Tuning a nanobody against an L7Ae family protein

The starting design was a 125-residue nanobody that sat against a ribosomal L7Ae/L30e/S12e/Gadd45 family protein from Lactobacillaceae, covering part of a helix and the neighboring loops. All structures and binding effects described here are model predictions, not experimental findings.

Target sequence: MNNQKYLNLIGIAKRAGKVVTGEAIILNAIRKHHVALLIIASDTGQATTKKFIDKAGSYNVTYHHLITRQQLSDAIGAPRTMIGITDRGFAKKLTEIKNN

Starting nanobody: QVQLVESGGGSVQAGGSLRLSCAASGQTSSIDAMGWFRQAPGKEREGVAALLITHKITYYADSVKGRFTVSLDNAKNTVYLQMNSLKPEDTALYYCAAVTSLGGYPLRPRAYDYWGQGTQVTVSA

Computed backbone of the complex, before any changes:
């Protein structure tokens, strides 16, 4: 996987207004089927990681846990342990980068 | 590529115990999750237990919670399934599975790319 290309695309999605942040907001967006891809930082604590994997599973939301909190926060421009990608186009491209 | 070999299956009376092993070989450092699945005759393959390796998060089917334990020996790249208090309903062909980047619910077979050939577990009344 090309980490820099992946992180750059997250930044573009953020600037395009296609990213939701905050645990409560992300959970609500998952329930409303507004999250096309959930990104969880790879160094997120066990309890939080499990909580969100379980919720994503219940709603058939694909997730990635490939990049660290530091990498994610740098891409977003704020401290974040997770984000929801709300656009299917960005989600598809991010998944293509992950698979290469 | 990852290769998986299960062992430890067999026949046991109800109430007994078995320990299954799944040895992984090949590019094992890239494995993100490993899971145990089972399929009884005439039924769909179902998730039994799974382990997310980096986070050390475990998942169990409700039907096996409190009786089965999944664990990992990192040094041997081997995942285990300790099965206690076995019931006739646990009779099935048990499969080990692995994936390099888990992106779905850990007890769903579709989340996994690599599969072993299976080991039979038979529990008599």
């Amino acid at each position: 996987m090309n980490n820099q290309k992946y992180l750059n695309l997250i930044g573009i999605a953020k600037r395009a207004g296609k990213v939701v942040t905050g645990e409560a907001i992300i959970l609500n967006a998952i329930r409303k089927h507004h999250v096309a891809l959930l990104i969880i930082a790879s160094d997120t604590g066990q309890a939080t990681t499990k909580k969100f994997i379980d919720k994503a599973g219940s709603y058939n939301v694909t997730y990635h846990h490939l990049i660290t909190r530091q990498q994610l926060s740098d891409a977003i421009g704020a401290p974040r342990t997770m984000i929801g990608i709300t656009d299917r186009g960005f989600a598809k491209k991010l998944t293509e980068i992950k698979n290469n | 590529q990852v290769q998986l070999v299960e062992s430890g299956g067999g026949s046991v009376q109800a109430g007994g115990s078995l320990r299954l092993s799944c040895a992984a070989s090949g590019q094992t450092s890239s494995i993100d999750a490993m899971g145990w699945f089972r399929q009884a005759p005439g039924k769909e393959r179902e998730g039994v237990a799974a382990l997310l390796i980096t986070h050390k998060i475990t998942y169990y089917a409700d039907s096996v919670k409190g009786r089965f334990t999944v664990s990992l020996d990192n040094a041997k790249n081997t995942v285990y399934l300790q099965m206690n208090s076995l019931k006739p309903e646990d009779t099935a062909l048990y499969y080990c599975a692995a994936v390099t980047s888990l992106g779905g619910y850990p007890l769903r077979p579709r989340a996994y790319d690599y599969w072993g050939q299976g080991t039979q577990v038979t529990v008599s009344a």

Residues are numbered sequentially along each chain, not by an antibody scheme. In the binder's first recognition loop, CDR1, Asp32 hydrogen-bonded to target His65. In CDR2, His55 reached target Ser42, Gln46 and Thr49, Ile57 rested on target Gln46, Thr49 and Lys50, and Tyr59 hydrogen-bonded to target Asp54. In CDR3, Leu102, Gly103 and Gly104 gathered around target Tyr63, while Tyr105, Pro106 and Arg108 covered the target's Ile53, Gly57 and Asn60.

The first trial put arginine in place of the binder's Tyr59 and methionine in place of its Tyr105. Following these mutations, the complex was predicted to be far less stable. Tyr59 had bonded to target Asp54, and Tyr105 had lain against target Gly57. The variant could not be placed reliably, so its contacts were unknown and neither mutation could be singled out.

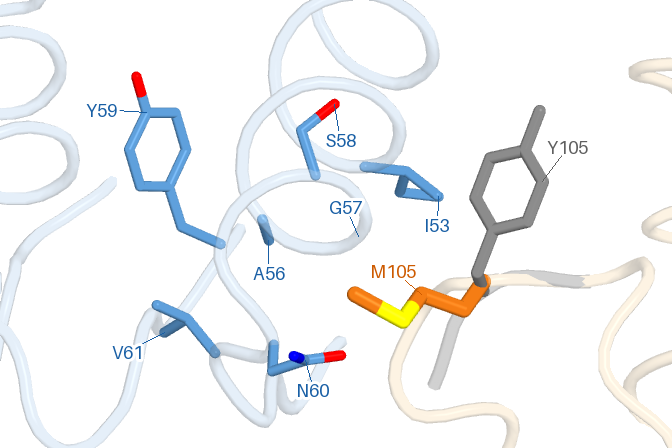
Methionine (orange) in place of Tyr105 (gray), laid onto the earlier pose near target Ile53, Gly57 and Asn60 (blue). In every panel, a dashed line is a polar contact in that particular model; only those that persist from model to model count as bonds in the text.

The second trial put phenylalanine in place of the binder's Gly103. Honestly, the modelled mutant looked like a big step backward. Glycine had made a backbone-to-backbone hydrogen bond with target Tyr63, whereas phenylalanine leaned on target Thr62. Binder residues 104 to 106 lost contacts too, and gains elsewhere, including a salt bridge from Asp32 to target Lys98, did not compensate. The bulky ring probably displaced CDR3.

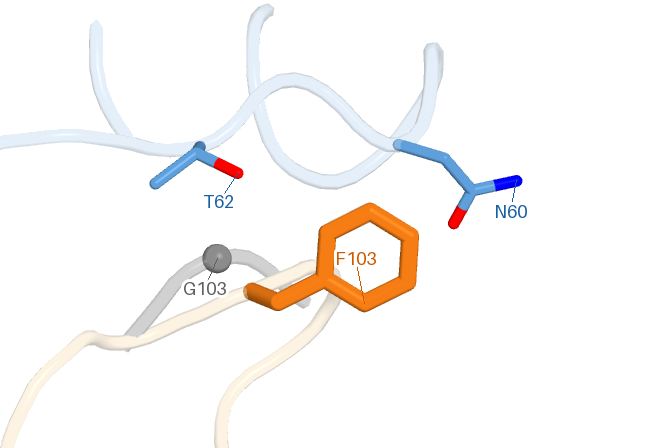
Phenylalanine in place of Gly103 near target Asn60 and Thr62, with the old binder laid onto the new pose.

Next came arginine in place of the binder's Ile57 and alanine in place of its Gly103. Per the model, the pair probably impaired recognition of the target severely. No dependable pose emerged. Arginine may have brought unwelcome positive charge to target Lys50, where isoleucine had nestled, but alanine could also have disturbed the backbone bond to target Tyr63.

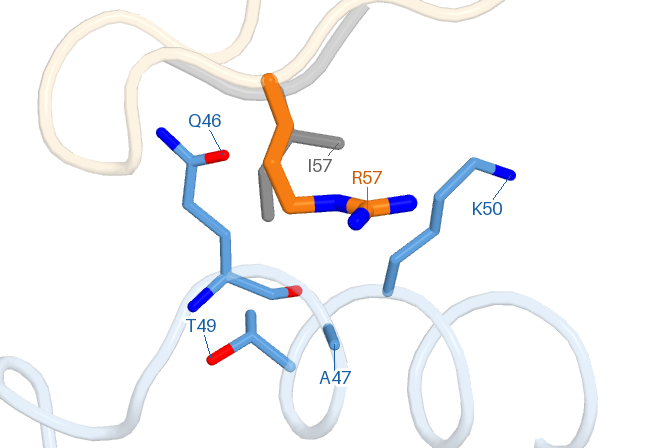
Arginine in place of Ile57, laid onto the earlier pose beside target Gln46, Thr49 and Lys50.

As for the fourth trial, with tryptophan in place of both His55 and Tyr59, the binder was predicted to bind about as well as before. Trp55 rested on target Gln46 but gave up histidine's hydrogen bonds and its contact with target Thr49. Trp59 kept the bond to target Asp54 and added packing against target Lys50 and Ile53. Gains and losses may have cancelled, and the starting nanobody remained the best design so far.

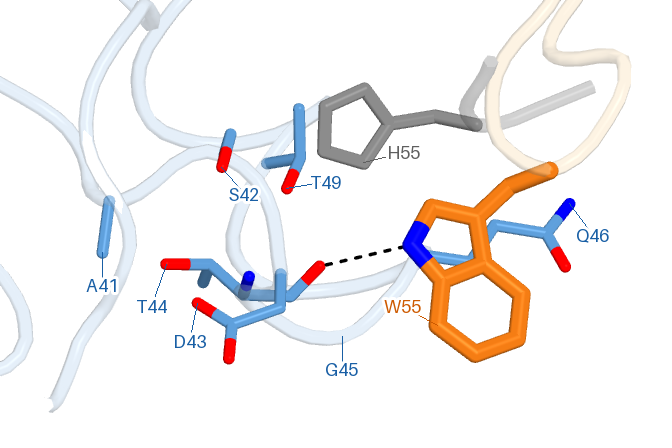
Tryptophan in place of His55, with target Ser42, Gln46 and Thr49.

The fifth trial put tryptophan in place of the binder's Gly104. This variant probably bound more strongly, according to the model. The backbone bond to target Tyr63 survived, and the new rings spread over target Asn60, Val61 and Thr62, apparently covering surface that glycine had left bare. Binder Leu102 and Gly103 gained backbone bonds to target His65 and Thr62 respectively, though His55 lost its bond to target Ser42. This became the best design so far.

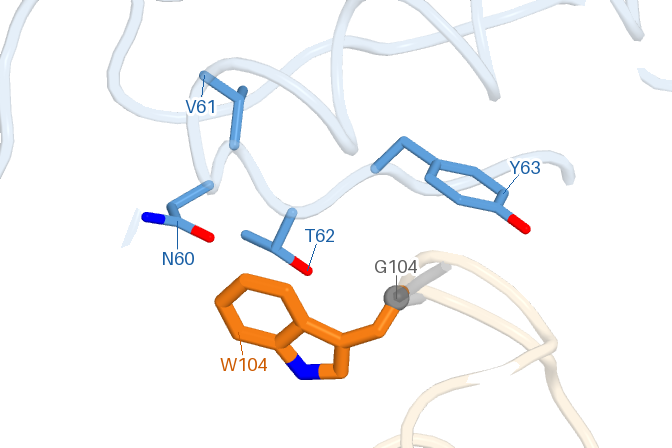
Tryptophan in place of Gly104, with target Asn60, Val61, Thr62 and Tyr63.

The sixth trial added lysine in place of the binder's Thr54 and threonine in place of its Gly103. Following these mutations, the computed complex was more stable. Thr54 had made no steady contact, and lysine only grazed target Ser42. Thr103 preserved glycine's backbone bonds to target Thr62 and Tyr63 while settling against target Tyr63 and Lys98. That packing may have helped, but the trial did not separate the two mutations. Both were carried forward.

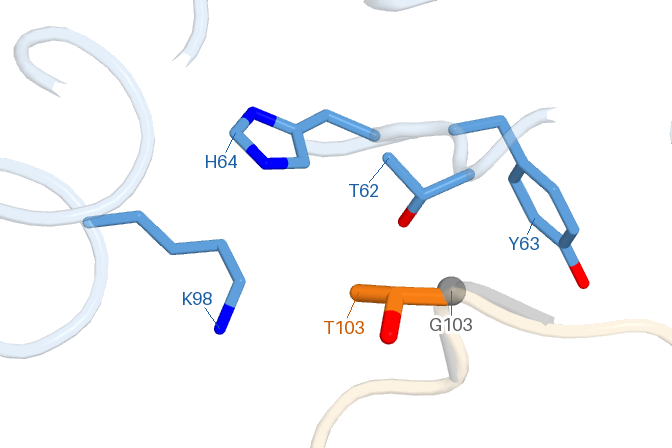
Threonine in place of Gly103, with target Thr62, Tyr63 and Lys98.

The seventh trial put aspartate in place of the binder's Ser101 and lysine in place of its Tyr105. Honestly, the prediction looked like an improvement. Serine had merely brushed target Leu66 and Lys98, while the negatively charged aspartate formed a salt bridge with that lysine. Tyr105 had by then been lying across target Ile53, Asp54 and Gly57; Lys105 kept the Gly57 contact and hydrogen-bonded to target Asn60. Binder Lys56 and Pro106 gained contacts, while Leu102 and Thr103 shed some. Either new polar pairing could have contributed, and both mutations joined the best design so far.

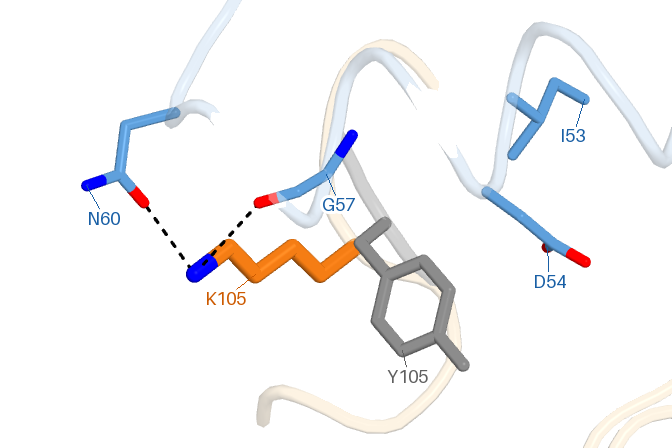
Lysine in place of Tyr105, with target Ile53, Asp54, Gly57 and Asn60.

Then came glutamine in place of the binder's Tyr59 and lysine in place of its Thr103. Per the model, these probably did great harm to recognition. The old residues had engaged target Asp54 and Tyr63 respectively, and the variant found no convincing placement. Losing the aromatic ring and bringing positive charge near target Lys98 were both plausible causes.

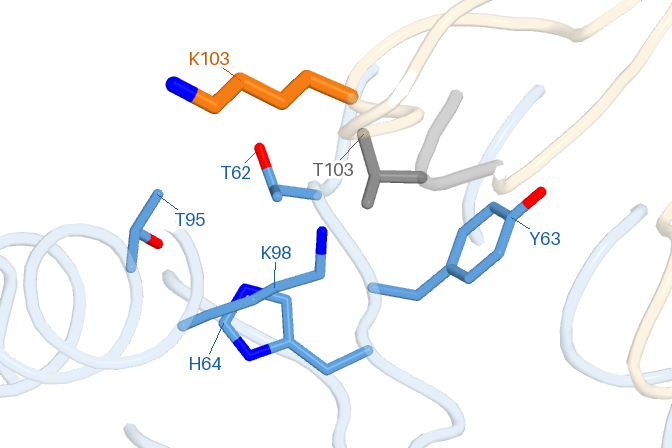
Lysine in place of Thr103, with target Thr62, Tyr63 and Lys98.

As for valine in place of Trp104, the ninth trial, the binder ended up with far worse predicted binding. Valine retained the backbone bond to target Tyr63 but none of tryptophan's packing on target Asn60, Val61 and Thr62. Binder Lys105 also lost its bond to target Asn60. A small hydrophobic side chain seemingly could not span this patch, and tryptophan stayed.

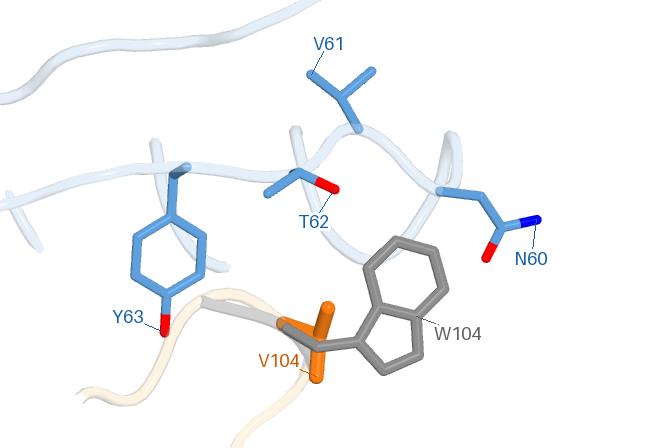
Valine in place of Trp104, with target Asn60, Val61, Thr62 and Tyr63.

The tenth trial combined lysine in place of the binder's Tyr59 with valine in place of its Thr103. The variant was expected to bind much less strongly. On paper, lysine could pair with tyrosine's partner, target Asp54, and valine could mimic threonine against target Tyr63. The model, however, offered no trustworthy pose to support either idea.

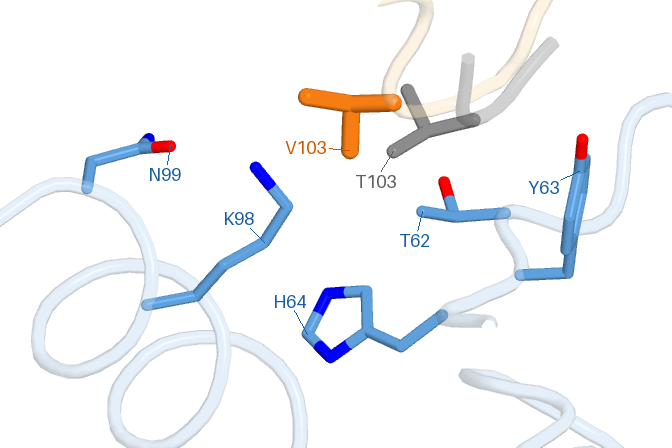
Valine in place of Thr103, with target Thr62, Tyr63, Lys98 and Asn99.

The eleventh trial put glycine in place of the binder's Thr103 and leucine in place of its Trp104. With these mutations, the modelled complex was much less stable. Both positions kept their backbone bonds to target Tyr63, but their packing along target residues 60 to 63 vanished, as did the bond from binder Lys105 to target Asn60. Backbone bonding alone apparently could not make up the difference.

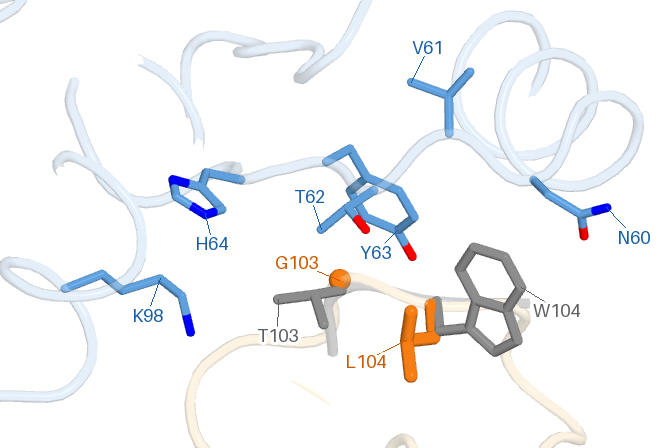
Leucine in place of Trp104 and glycine in place of Thr103, with target Asn60 through His64 and Lys98.

The twelfth trial put asparagine in place of the binder's Tyr59. Frankly, this mutant looked like a major setback in the model. Tyrosine had both pressed against and hydrogen-bonded to target Asp54, and this mutation alone left the pose unresolved. Asparagine can also form hydrogen bonds, so the ring's reach and surface probably mattered, in keeping with the earlier tolerance of tryptophan.

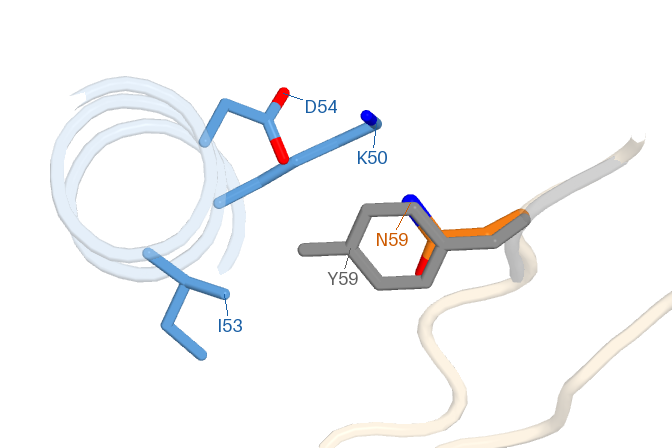
Asparagine in place of binder Tyr59, laid onto the earlier pose near target Lys50, Ile53 and Asp54.

Next were leucine in place of the binder's Lys56 and arginine in place of its Ile57. Per the model, they probably weakened recognition sharply. The Lys56 backbone had bonded to target Gln46, and Ile57 had fitted against target Gln46, Thr49 and Lys50. The new contacts could not be established. Arginine at position 57 was again a suspect, though again it came with another mutation.

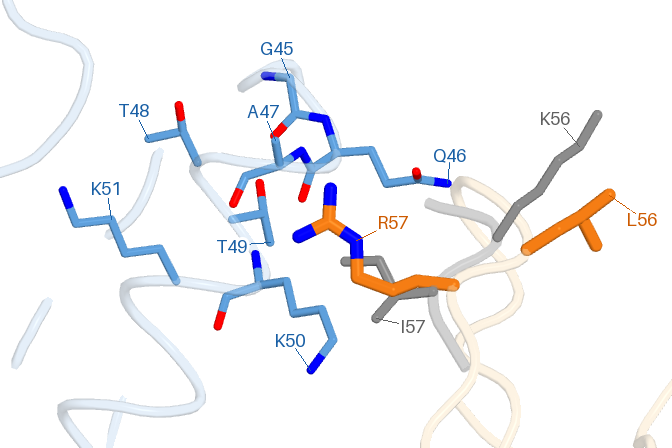
Arginine in place of Ile57 and leucine in place of Lys56, laid onto the earlier pose by target Gln46, Thr49 and Lys50.

As for valine in place of Thr103 on its own, the fourteenth trial, the binder ended up binding far worse in the prediction. Threonine had lain against target Tyr63 and paired with its backbone, whereas the mutant had no reliable pose. Valine is nearly the same shape, with a methyl where threonine has a hydroxyl. Polarity may have mattered, but the contacts did not explain so large a drop.

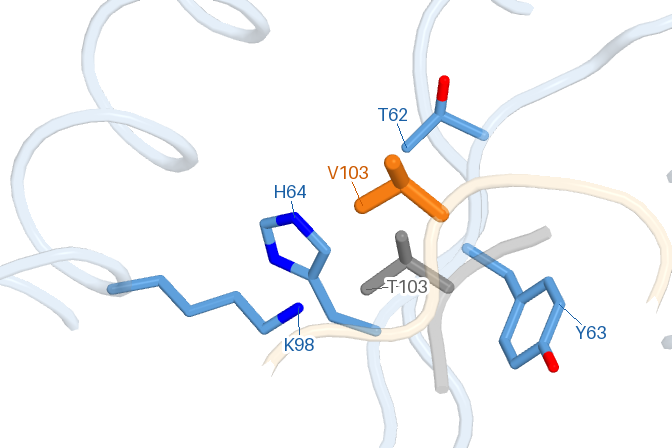
Valine in place of Thr103, with target Thr62, Tyr63, His64 and Lys98.

The fifteenth trial put serine in place of the binder's Lys105. By the model's estimate, this variant probably bound far less strongly. Serine hardly reached target Gly57 and made no bond to target Asn60, suggesting that lysine's length was important. Packing also slipped between binder Tyr59 and target Asp54, and between binder Trp104 and target Thr62.

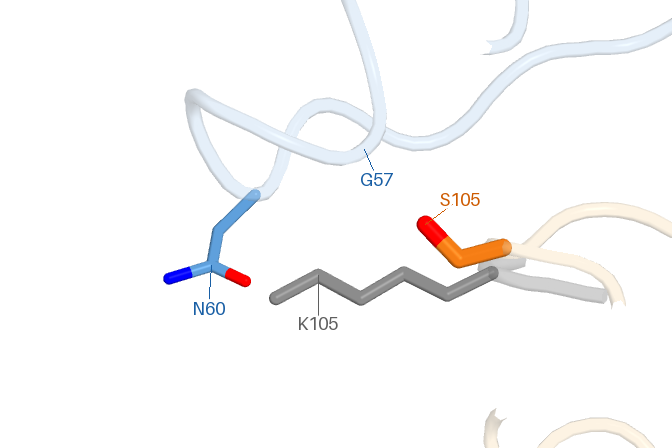
Serine in place of Lys105, with target Gly57 and Asn60.

The sixteenth trial paired valine in place of the binder's Thr103 with histidine in place of its Trp104. Following these mutations, the predicted complex was far less stable. This time valine held the backbone bond to target Tyr63 and touched both that residue and target Thr62, so it could physically fit. Histidine kept its own backbone bond but lost tryptophan's broad packing, and binder Lys105 again lost its bond to target Asn60. Either mutation could have hurt.

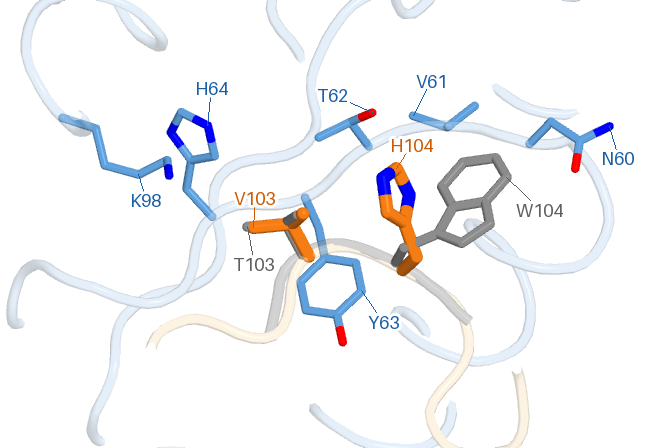
Valine in place of Thr103 and histidine in place of Trp104, with target Asn60 through His64 and Lys98.

The seventeenth trial put serine in place of the binder's Tyr59 and glutamine in place of its Lys105. Honestly, the computed result looked like a long step backward. The old side chains had hydrogen-bonded to target Asp54 and Asn60 respectively. Their shorter replacements may not have reached, but the pose was too uncertain to tell.

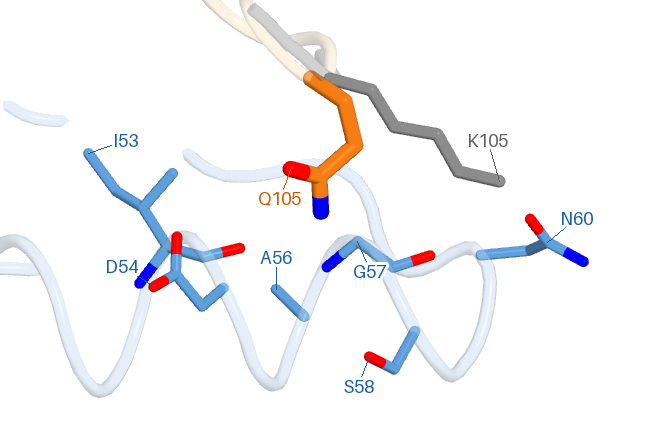
Glutamine in place of Lys105, laid onto the earlier pose near target Asp54, Gly57 and Asn60.

The best design overall came from the seventh trial and was predicted to bind far better than the start, with a confidently modelled interface. It carried lysine in place of Thr54, aspartate in place of Ser101, threonine in place of Gly103, tryptophan in place of Gly104 and lysine in place of Tyr105.

Final nanobody: QVQLVESGGGSVQAGGSLRLSCAASGQTSSIDAMGWFRQAPGKEREGVAALLIKHKITYYADSVKGRFTVSLDNAKNTVYLQMNSLKPEDTALYYCAAVTDLTWKPLRPRAYDYWGQGTQVTVSA

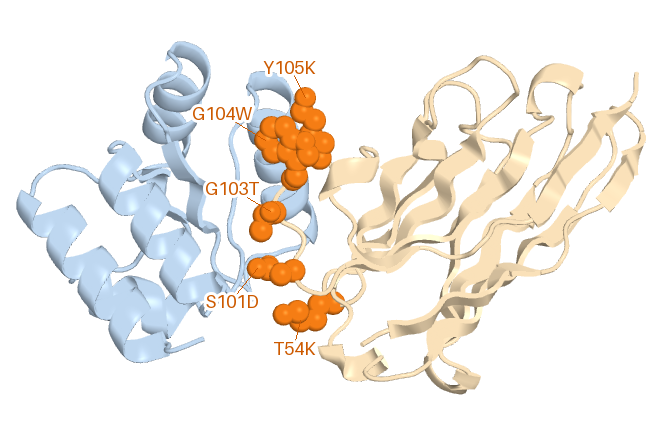
The final complex, with the target in pale blue, the binder in pale orange and the mutated side chains as orange spheres.

For this target, the predictions favored a CDR3 that hydrogen-bonded through its backbone to target Tyr63 and His65, with side chains filling in around it. The clearest preference was tryptophan at binder position 104, covering target Asn60 to Thr62 as glycine, valine, leucine and histidine did not. They also favored small, polar threonine at 103, a long lysine at 105 reaching target Asn60, and aspartate at 101 facing target Lys98, although that aspartate, like binder Lys54, was never tested alone.

Outside CDR3, the favored designs kept Asp32 near target His65, hydrophobic Ile57 against the target helix, and an aromatic hydrogen-bond donor at binder position 59 facing target Asp54. The predictions argued against phenylalanine or valine at binder position 103, a smaller residue at 104, serine at 105 and loss of the ring at 59, and, more tentatively, against arginine at 57.